A proline in a loop of the target, a PQQ-binding-like beta-propeller repeat protein from Actinomycetes, is the most distinctive residue of this site, with side chains from both chains of the starting antibody Fv gathered around it. The structures and binding outcomes described here are computed, not measured, and reflect a model's assessment of the interface.

Target sequence: MGKRTLSSPTVSDGVVYVGGGDRHLYAVNGPTGKQRWKFATGGAVYSTPAVSDGVVYVGSEDGYLHAVTR

Starting Fv, numbered sequentially along each chain: VH: EVQLLESGGGLVQPGGSLRLSCAASGFTFSNGWMAWVRQAPGKGLEWVSRINFNGLFIHYADSVKGRFTISRDNSKNTLYLQMNSLRAEDTAVYYCAGPISDGDDYIILLFEGYFEHWGQGTLVTVSS VL: DIQMTQSPSSLSASVGDRVTITCRASQSIDDYLAWYQQKPGKAPKLLIYKASTLQTGVPSRFSGSGSGTEFSLTISGLQPDDFATYYCQQADGESLTFGQGTKVEIK

Modelled complex:
């Protein structure tokens, strides 16, 4: 396990969004810590997620900027 | 390797205050839930409080609400418990606990309420 | 708060025995359940999370099962190192509650 295994988290409307070296973006219920969903990409997700108008934006090492609703 | 190291325990009179600290090393402290769990002599484990990575979500056991305050300083990798209005029933070993952060694990475990890492505990005795 | 009730409170067993400890939640917690082992004077050690997932480095003789309100921890082929107190803990709610513990003693 390396020193960097995840992105900086972003909190919006009680949900924590965080990317990881396991190539996923996670959405987590803030108060309980329970996973709401995860979203696979083709590479590690180390960028800080940005949230605007119900869309989560995150860069991936697969070379794409991903836009994920909710 | 992960290390958690509690300090600040001691003997205090009822109504008094103590501040516990927990220094963390060996994992990314700033990314996960941290908790305090206590154990009175000869008794079971009792969760006291937990705090998420940025302090936005904080929860307390009913027995300590209004008297105890959990906080964290991510720049120092340190967790705190300010204990006020102490009572005899607060006498316990206080453990600092941290999330699963080991193995081939998923990142999600940093944000769930399972505790892989524990300090040695610090004894708080509240007596006249 | 979600109450967690363990049974039995204690049991006596011999090396090689199969022992089962149960844990009941006062409401459904799905599979958000952990098991810990604790020896006198030591901090707890995580054995199982998510009801049945074995923590890294924990021997395969430990297993967990259950969901909803009923859970069990089984030790198949008890070893000398396994004489300890065991706690369940729910991780479903905002508060986190432990069972009262089960002491496993040498017969």
């Amino acid at each position: 396990m390396g020193k960097r295994t995840l992105s900086s988290p972003t909190v919006s409307d009680g949900v924590v969004y965080v990317g990881g070296g396991d190539r996923h973006l996670y959405a987590v219920n803030g108060p309980t810590g329970k996973q709401r969903w995860k979203f696979a990409t083709g590479g590690a997700v180390y960028s800080t997620p940005a949230v605007s108008d119900g869309v989560v934006y995150v860069g991936s090492e697969d070379g794409y900027l991903h836009a994920v609703t909710r | 390797e992960v290390q958690l190291l509690e300090s600040g325990g001691g003997l205090v009179q009822p109504g008094g205050s103590l501040r516990l600290s927990c220094a963390a090393s060996g994992f990314t402290f700033s990314n996960g839930w941290m908790a305090w769990v206590r154990q009175a002599p000869g008794k079971g484990l009792e969760w006291v409080s937990r705090i998420n990575f940025n302090g936005l979500f904080i929860h307390y056991a009913d027995s300590v609400k209004g008297r105890f305050t959990i906080s964290r300083d991510n720049s120092k990798n340190t967790l705190y418990l300010q204990m006020n209005s102490l009572r005899a029933e607060d006498t316990a070993v206080y453990y600092c606990a941290g999330p699963i952060s080991d193995g081939d694990d998923y990142i999600i475990l940093l944000f769930e309420g399972y505790f892989e890492h524990w300090g040695q505990g610090t004894l708080v005795t509240v007596s006249s | 708060d979600i109450q967690m009730t363990q049974s039995p409170s204690s049991l006596s067993a011999s090396v090689g025995d199969r022992v089962t400890i149960t844990c009941r939640a006062s409401q459904s917690i799905d599979d958000y359940l952990a098991w810990y082992q604790q020896k006198p004077g030591k901090a707890p050690k995580l054995l199982i999370y998510k009801a049945s997932t074995l923590q890294t480095g924990v021997p395969s003789r430990f297993s967990g099962s259950g969901s909803g309100t009923e859970f069990s921890l089984t030790i198949s082929g008890l070893q000398p190192d396994d004489f300890a107190t065991y706690y369940c803990q729910q991780a479903d709610g905002e508060s986190l509650t432990f069972g009262q513990g089960t002491k496993v003693e040498i017969k």

The proline, target P31, meets heavy-chain W33, F57 and H59 and light-chain E94. Heavy-chain CDR-H2 and CDR-H3 cover a nonpolar surface that includes target L6, V11, V16, V18 and V28, while the light chain engages target K34.

Round 1 combines heavy-chain F to L at position 57 and D to S at position 105 with light-chain Y to I at position 32. Predicted binding is greatly reduced, and the model cannot place the Fv reliably. The swaps remove two aromatic rings, heavy-chain F57 from target G14, G30 and P31 and light-chain Y32 from target K34, whereas heavy-chain D105 has no stable contact. Their separate effects are unresolved.

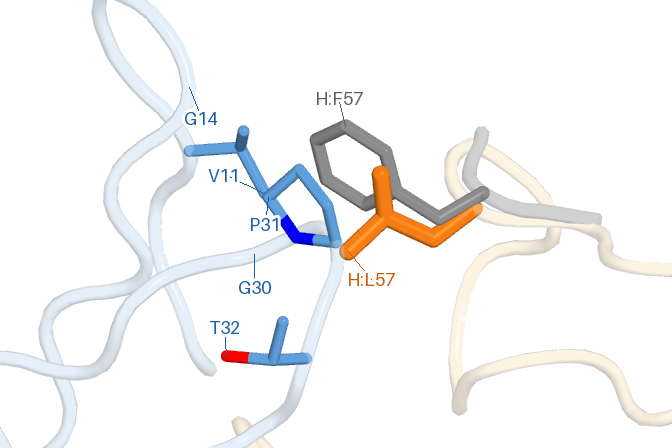
Heavy-chain F to L at position 57, overlaid on the earlier pose, with the old side chain gray, the new one orange, and target V11, G14, G30, P31 and T32 blue. Throughout, dashed lines are the polar contacts of just the one model drawn; a bond that most other predictions lack is treated as absent in the text.

In round 2, light-chain E to Y at position 94 leaves predicted binding about unchanged. The CDR-L3 tyrosine keeps the contact with target P31 and also reaches T32, with no evident benefit. The starting design remains the running best.

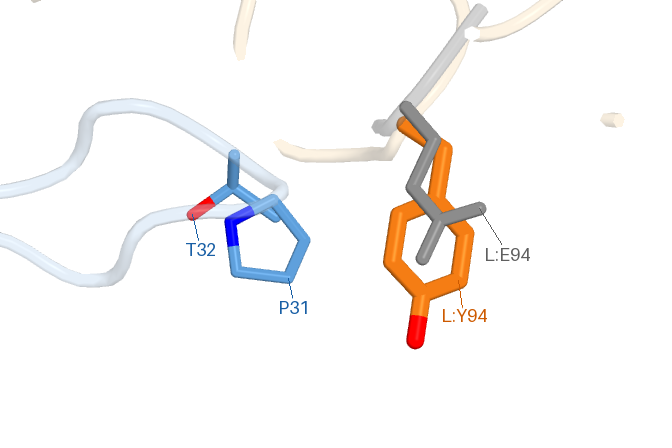
Light-chain E to Y at position 94, beside target P31 and T32.

Round 3, light-chain Y to R at position 32, ranks lower. The CDR-L1 arginine still lies against target K34, but brings two positive charges together. Repulsion probably outweighs a new hydrogen bond from heavy-chain R50 to the target P31 backbone.

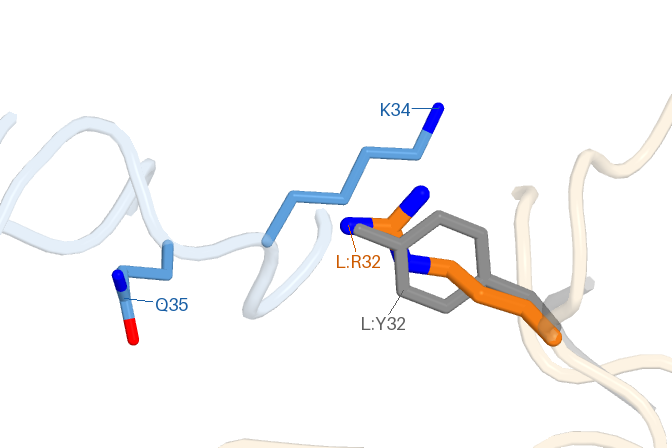
Light-chain Y to R at position 32, with target K34 and Q35.

Round 4 makes three light-chain swaps: Y to N at position 32, D to N at position 92 and G to K at position 93. The variant ranks far lower and has no dependable placement. It removes both the ring and the salt-bridging carboxylate that meet target K34, and adds a positive charge near target T32. Together these plausibly make the light chain a poor partner for the target lysine.

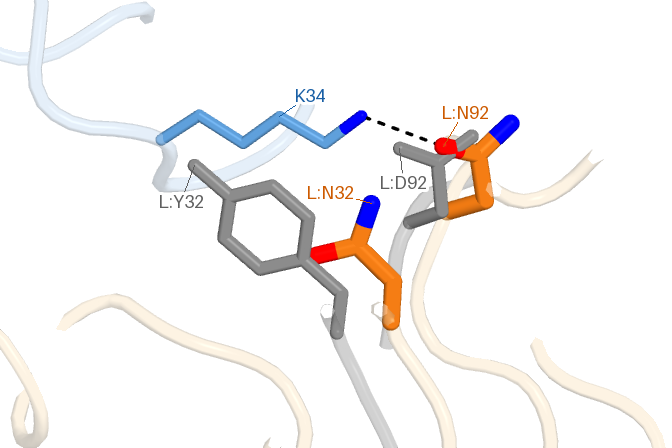
Light-chain D to N at position 92 and Y to N at position 32, around target K34.

With heavy-chain F to V at position 57, round 5 is less likely to bind, by the model. The CDR-H2 valine retains target P31 but loses G14 and G30, and heavy-chain L56 and light-chain E94 lose their contacts too. Glycines leave backbone exposed, which a broad ring probably covers better than a short, branched side chain.

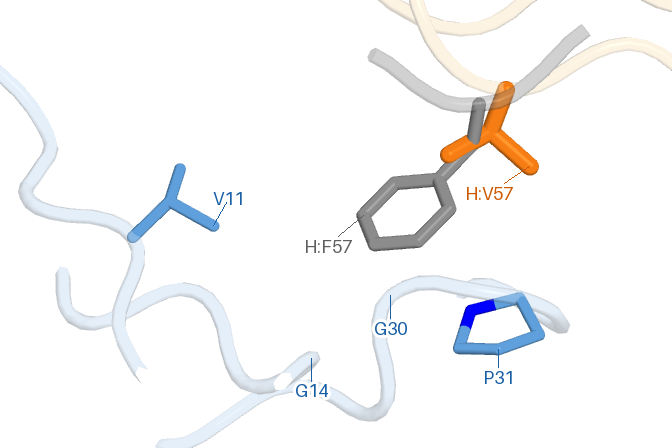
Heavy-chain F to V at position 57, with target V11, G14, G30 and P31.

Round 6 swaps heavy-chain R to V at position 50, and predicted binding is sharply reduced. No reliable complex emerges. This CDR-H2 arginine only grazes target P31 and T32, so its contacts do not explain so large a loss.

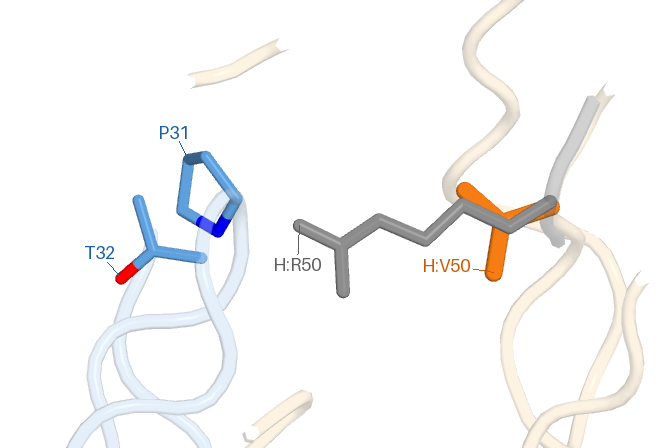
Heavy-chain R to V at position 50, overlaid on the earlier pose near target P31 and T32.

Round 7 introduces heavy-chain W to E at position 33, F to S at position 53 and N to R at position 54. It ranks far lower, without a trustworthy binding geometry. Polar groups replace the tryptophan on target P31 and the phenylalanine on target P9, V11 and V16, and a charge arrives beside V11. Lost nonpolar packing is a likely cause, though no swap is isolated.

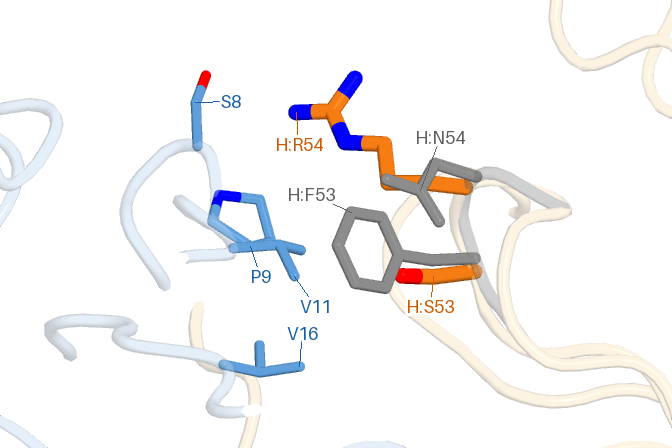
Heavy-chain F to S at position 53 and N to R at position 54, overlaid on the earlier pose with target S8, P9, V11 and V16.

In round 8, heavy-chain E to G at position 112 improves predicted binding. The CDR-H3 glutamate only brushes target G33 and Q35, whereas glycine forms a backbone-to-backbone hydrogen bond with target T32, perhaps because its flexibility allows a closer approach. The Fv shifts, bringing heavy-chain W33 onto target T32 and heavy-chain N31 and Y106 to target R4, while some packing on target G14, G20 and Y26 is lost. This variant becomes the running best.

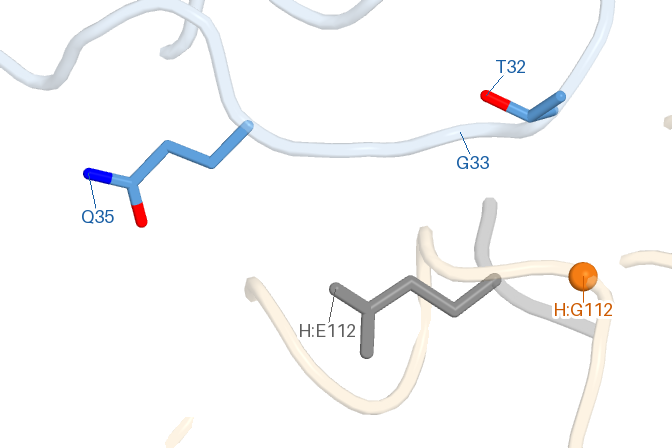
Heavy-chain E to G at position 112, with target T32, G33 and Q35.

Round 9, heavy-chain F to H at position 111, ranks lower. In the running best this CDR-H3 phenylalanine rests on target K34, but the more polar histidine holds no lasting contact. The Fv moves, gaining contacts with target G2, K3 and R4 as heavy-chain W33 leaves target P31 and T32. A nonpolar ring seems better suited to the lysine's hydrocarbon stem.

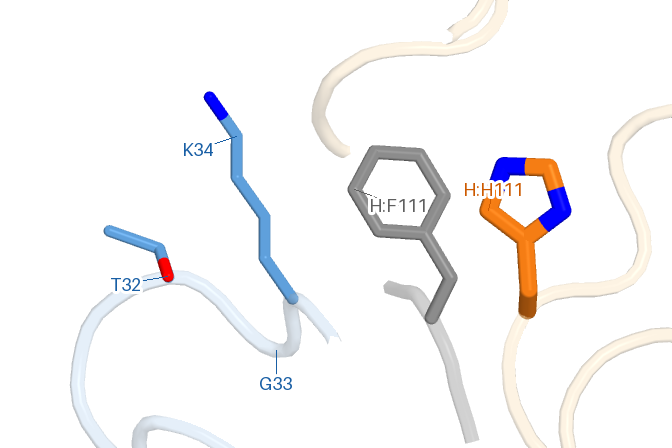
Heavy-chain F to H at position 111, with target T32, G33 and K34.

Round 10 swaps light-chain D to Q at position 92, with predicted binding essentially unchanged. The backbone hydrogen bond to target K34 persists, and a neutral hydrogen bond replaces the salt bridge, suggesting that the charge is dispensable here. The swap is not carried forward.

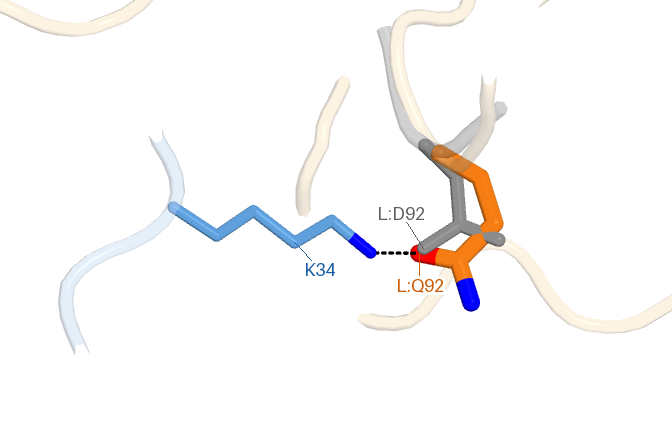
Light-chain D to Q at position 92, beside target K34.

Round 11 combines heavy-chain N to Y at position 31, R to K at position 50 and G to S at position 103. It ranks higher and becomes the running best. The CDR-H1 tyrosine keeps the packing on target L6 and hydrogen-bonds to the backbone of L6 instead of R4. Heavy-chain K50 only skims target P31 but, unlike the earlier valine, preserves a long, positive side chain. Heavy-chain S103 gives up the glycine's backbone hydrogen bond to target R4. Packing is also gained on target V11, G14 and V28, but no single swap can be credited.

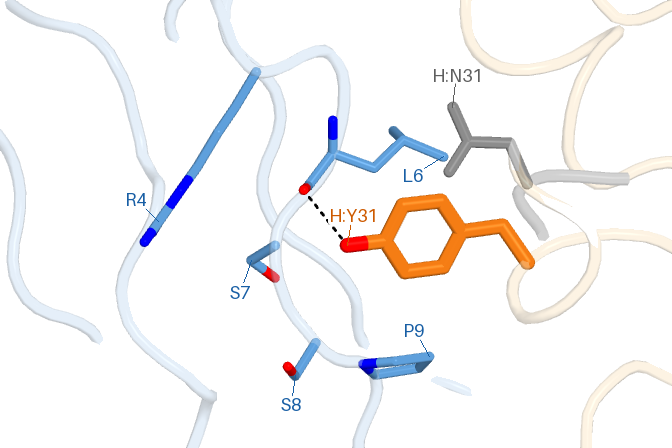
Heavy-chain N to Y at position 31, with target R4, L6, S7, S8 and P9.

In round 12, light-chain E to I at position 94 greatly reduces predicted binding. Isoleucine still touches target P31, but heavy-chain Y31 loses its hydrogen bond, and heavy-chain F53 and L109 lose target V11 and L6, respectively. The local contact does not explain this. Since tyrosine is tolerated in the starting design, branching or lost polarity may matter more than lost charge.

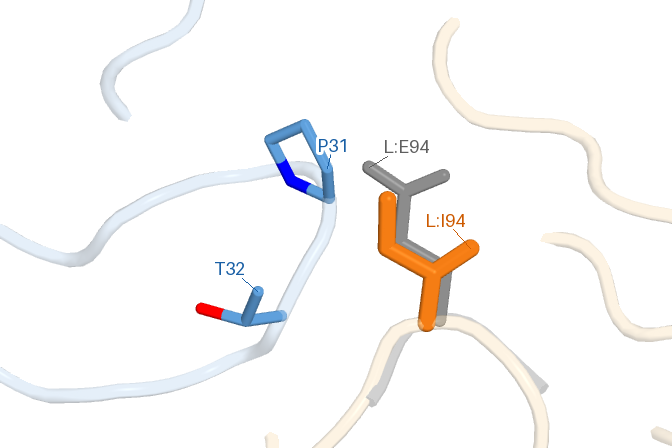
Light-chain E to I at position 94, beside target P31 and T32.

Round 13 makes heavy-chain swaps of W to A at position 33, N to L at position 52 and F to G at position 53. By the model, the variant is far less likely to bind. Alanine and glycine abandon the rings' contacts with target P31, T32, P9, V11 and V16, while leucine scarcely reaches target G30. The Fv repositions, but its new contacts apparently cannot replace the aromatic packing.

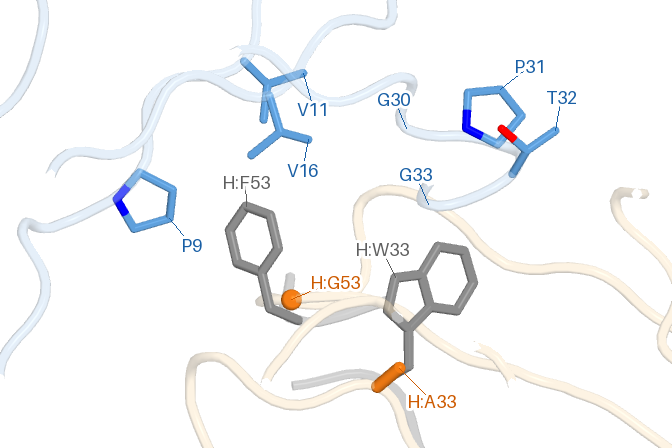
Heavy-chain W to A at position 33 and F to G at position 53, with target P9, V11, V16 and G30 through G33.

Round 14 joins heavy-chain Y to W at position 31 and F to T at position 53 with light-chain G to A at position 93. Predicted binding is reduced. Tryptophan spreads over target R4, T5 and L6 without the tyrosine's hydrogen bond, and threonine loses target P9, V11 and V16. Alanine, like glycine, only grazes target T32. Either heavy-chain loss could contribute.

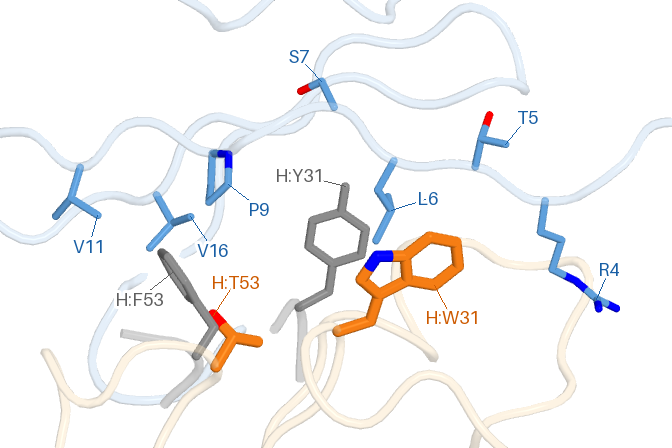
Heavy-chain Y to W at position 31 and F to T at position 53, with target R4 through S7, P9, V11 and V16.

Round 15 combines heavy-chain Y to W at position 106 with light-chain A to T at position 91 and D to Q at position 92. It ranks far lower, and its placement is uncertain. In the running best, heavy-chain Y106 nestles among target T5, L6, G20, G21, D22 and Y26, where tryptophan may be too bulky. The glutamine alone is neutral in round 10, which points toward the tryptophan or the threonine near target K34.

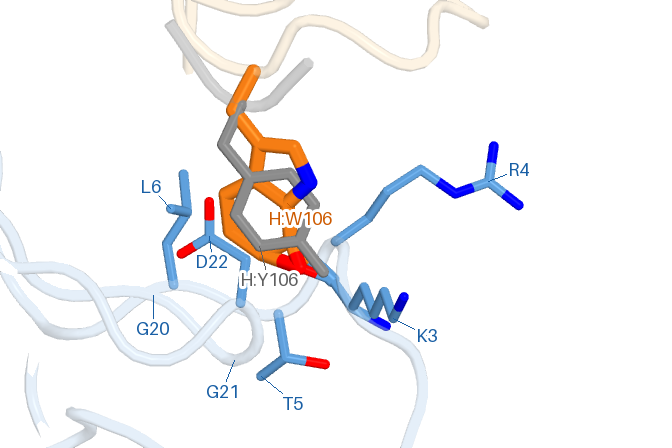
Heavy-chain Y to W at position 106, with target K3 through L6 and G20 through D22.

The best design overall comes from round 11 and carries heavy-chain Y31, K50, S103 and G112 with the original light chain. It ranks far higher than the start, and its predicted interface is moderately confident.

Final Fv: VH: EVQLLESGGGLVQPGGSLRLSCAASGFTFSYGWMAWVRQAPGKGLEWVSKINFNGLFIHYADSVKGRFTISRDNSKNTLYLQMNSLRAEDTAVYYCAGPISDSDDYIILLFGGYFEHWGQGTLVTVSS VL: DIQMTQSPSSLSASVGDRVTITCRASQSIDDYLAWYQQKPGKAPKLLIYKASTLQTGVPSRFSGSGSGTEFSLTISGLQPDDFATYYCQQADGESLTFGQGTKVEIK

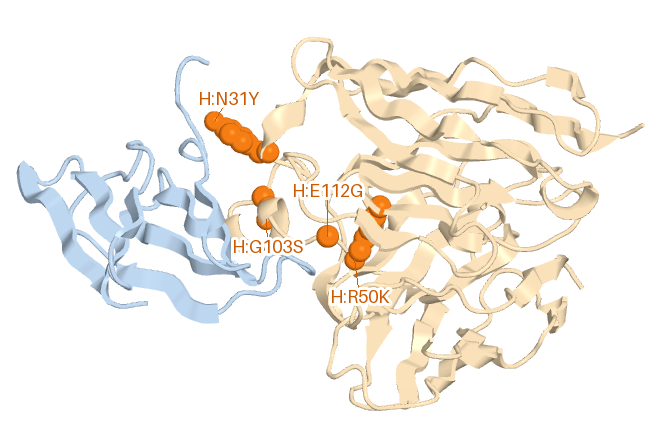
The final complex, with the target pale blue, the binder pale orange and side chains that differ from the start as orange spheres.

The predictions favor aromatic rings at heavy-chain 33 and 57 around target P31, at heavy-chain 53 over target P9, V11 and V16, and phenylalanine at heavy-chain 111 against target K34. They also favor glycine at heavy-chain 112 for backbone pairing with target T32. In the best model, heavy-chain Y31 and Y106 meet target L6, while aliphatic CDR-H3 residues cover the neighboring nonpolar surface. Target K34 is suited by tyrosine at light-chain 32 and by aspartate or glutamine at light-chain 92. The changes to avoid, by the model, are shrinking the interface rings, placing positive charge beside target K34, and putting valine at heavy-chain 50 or isoleucine at light-chain 94, two positions that appear more sensitive than their modest contacts suggest.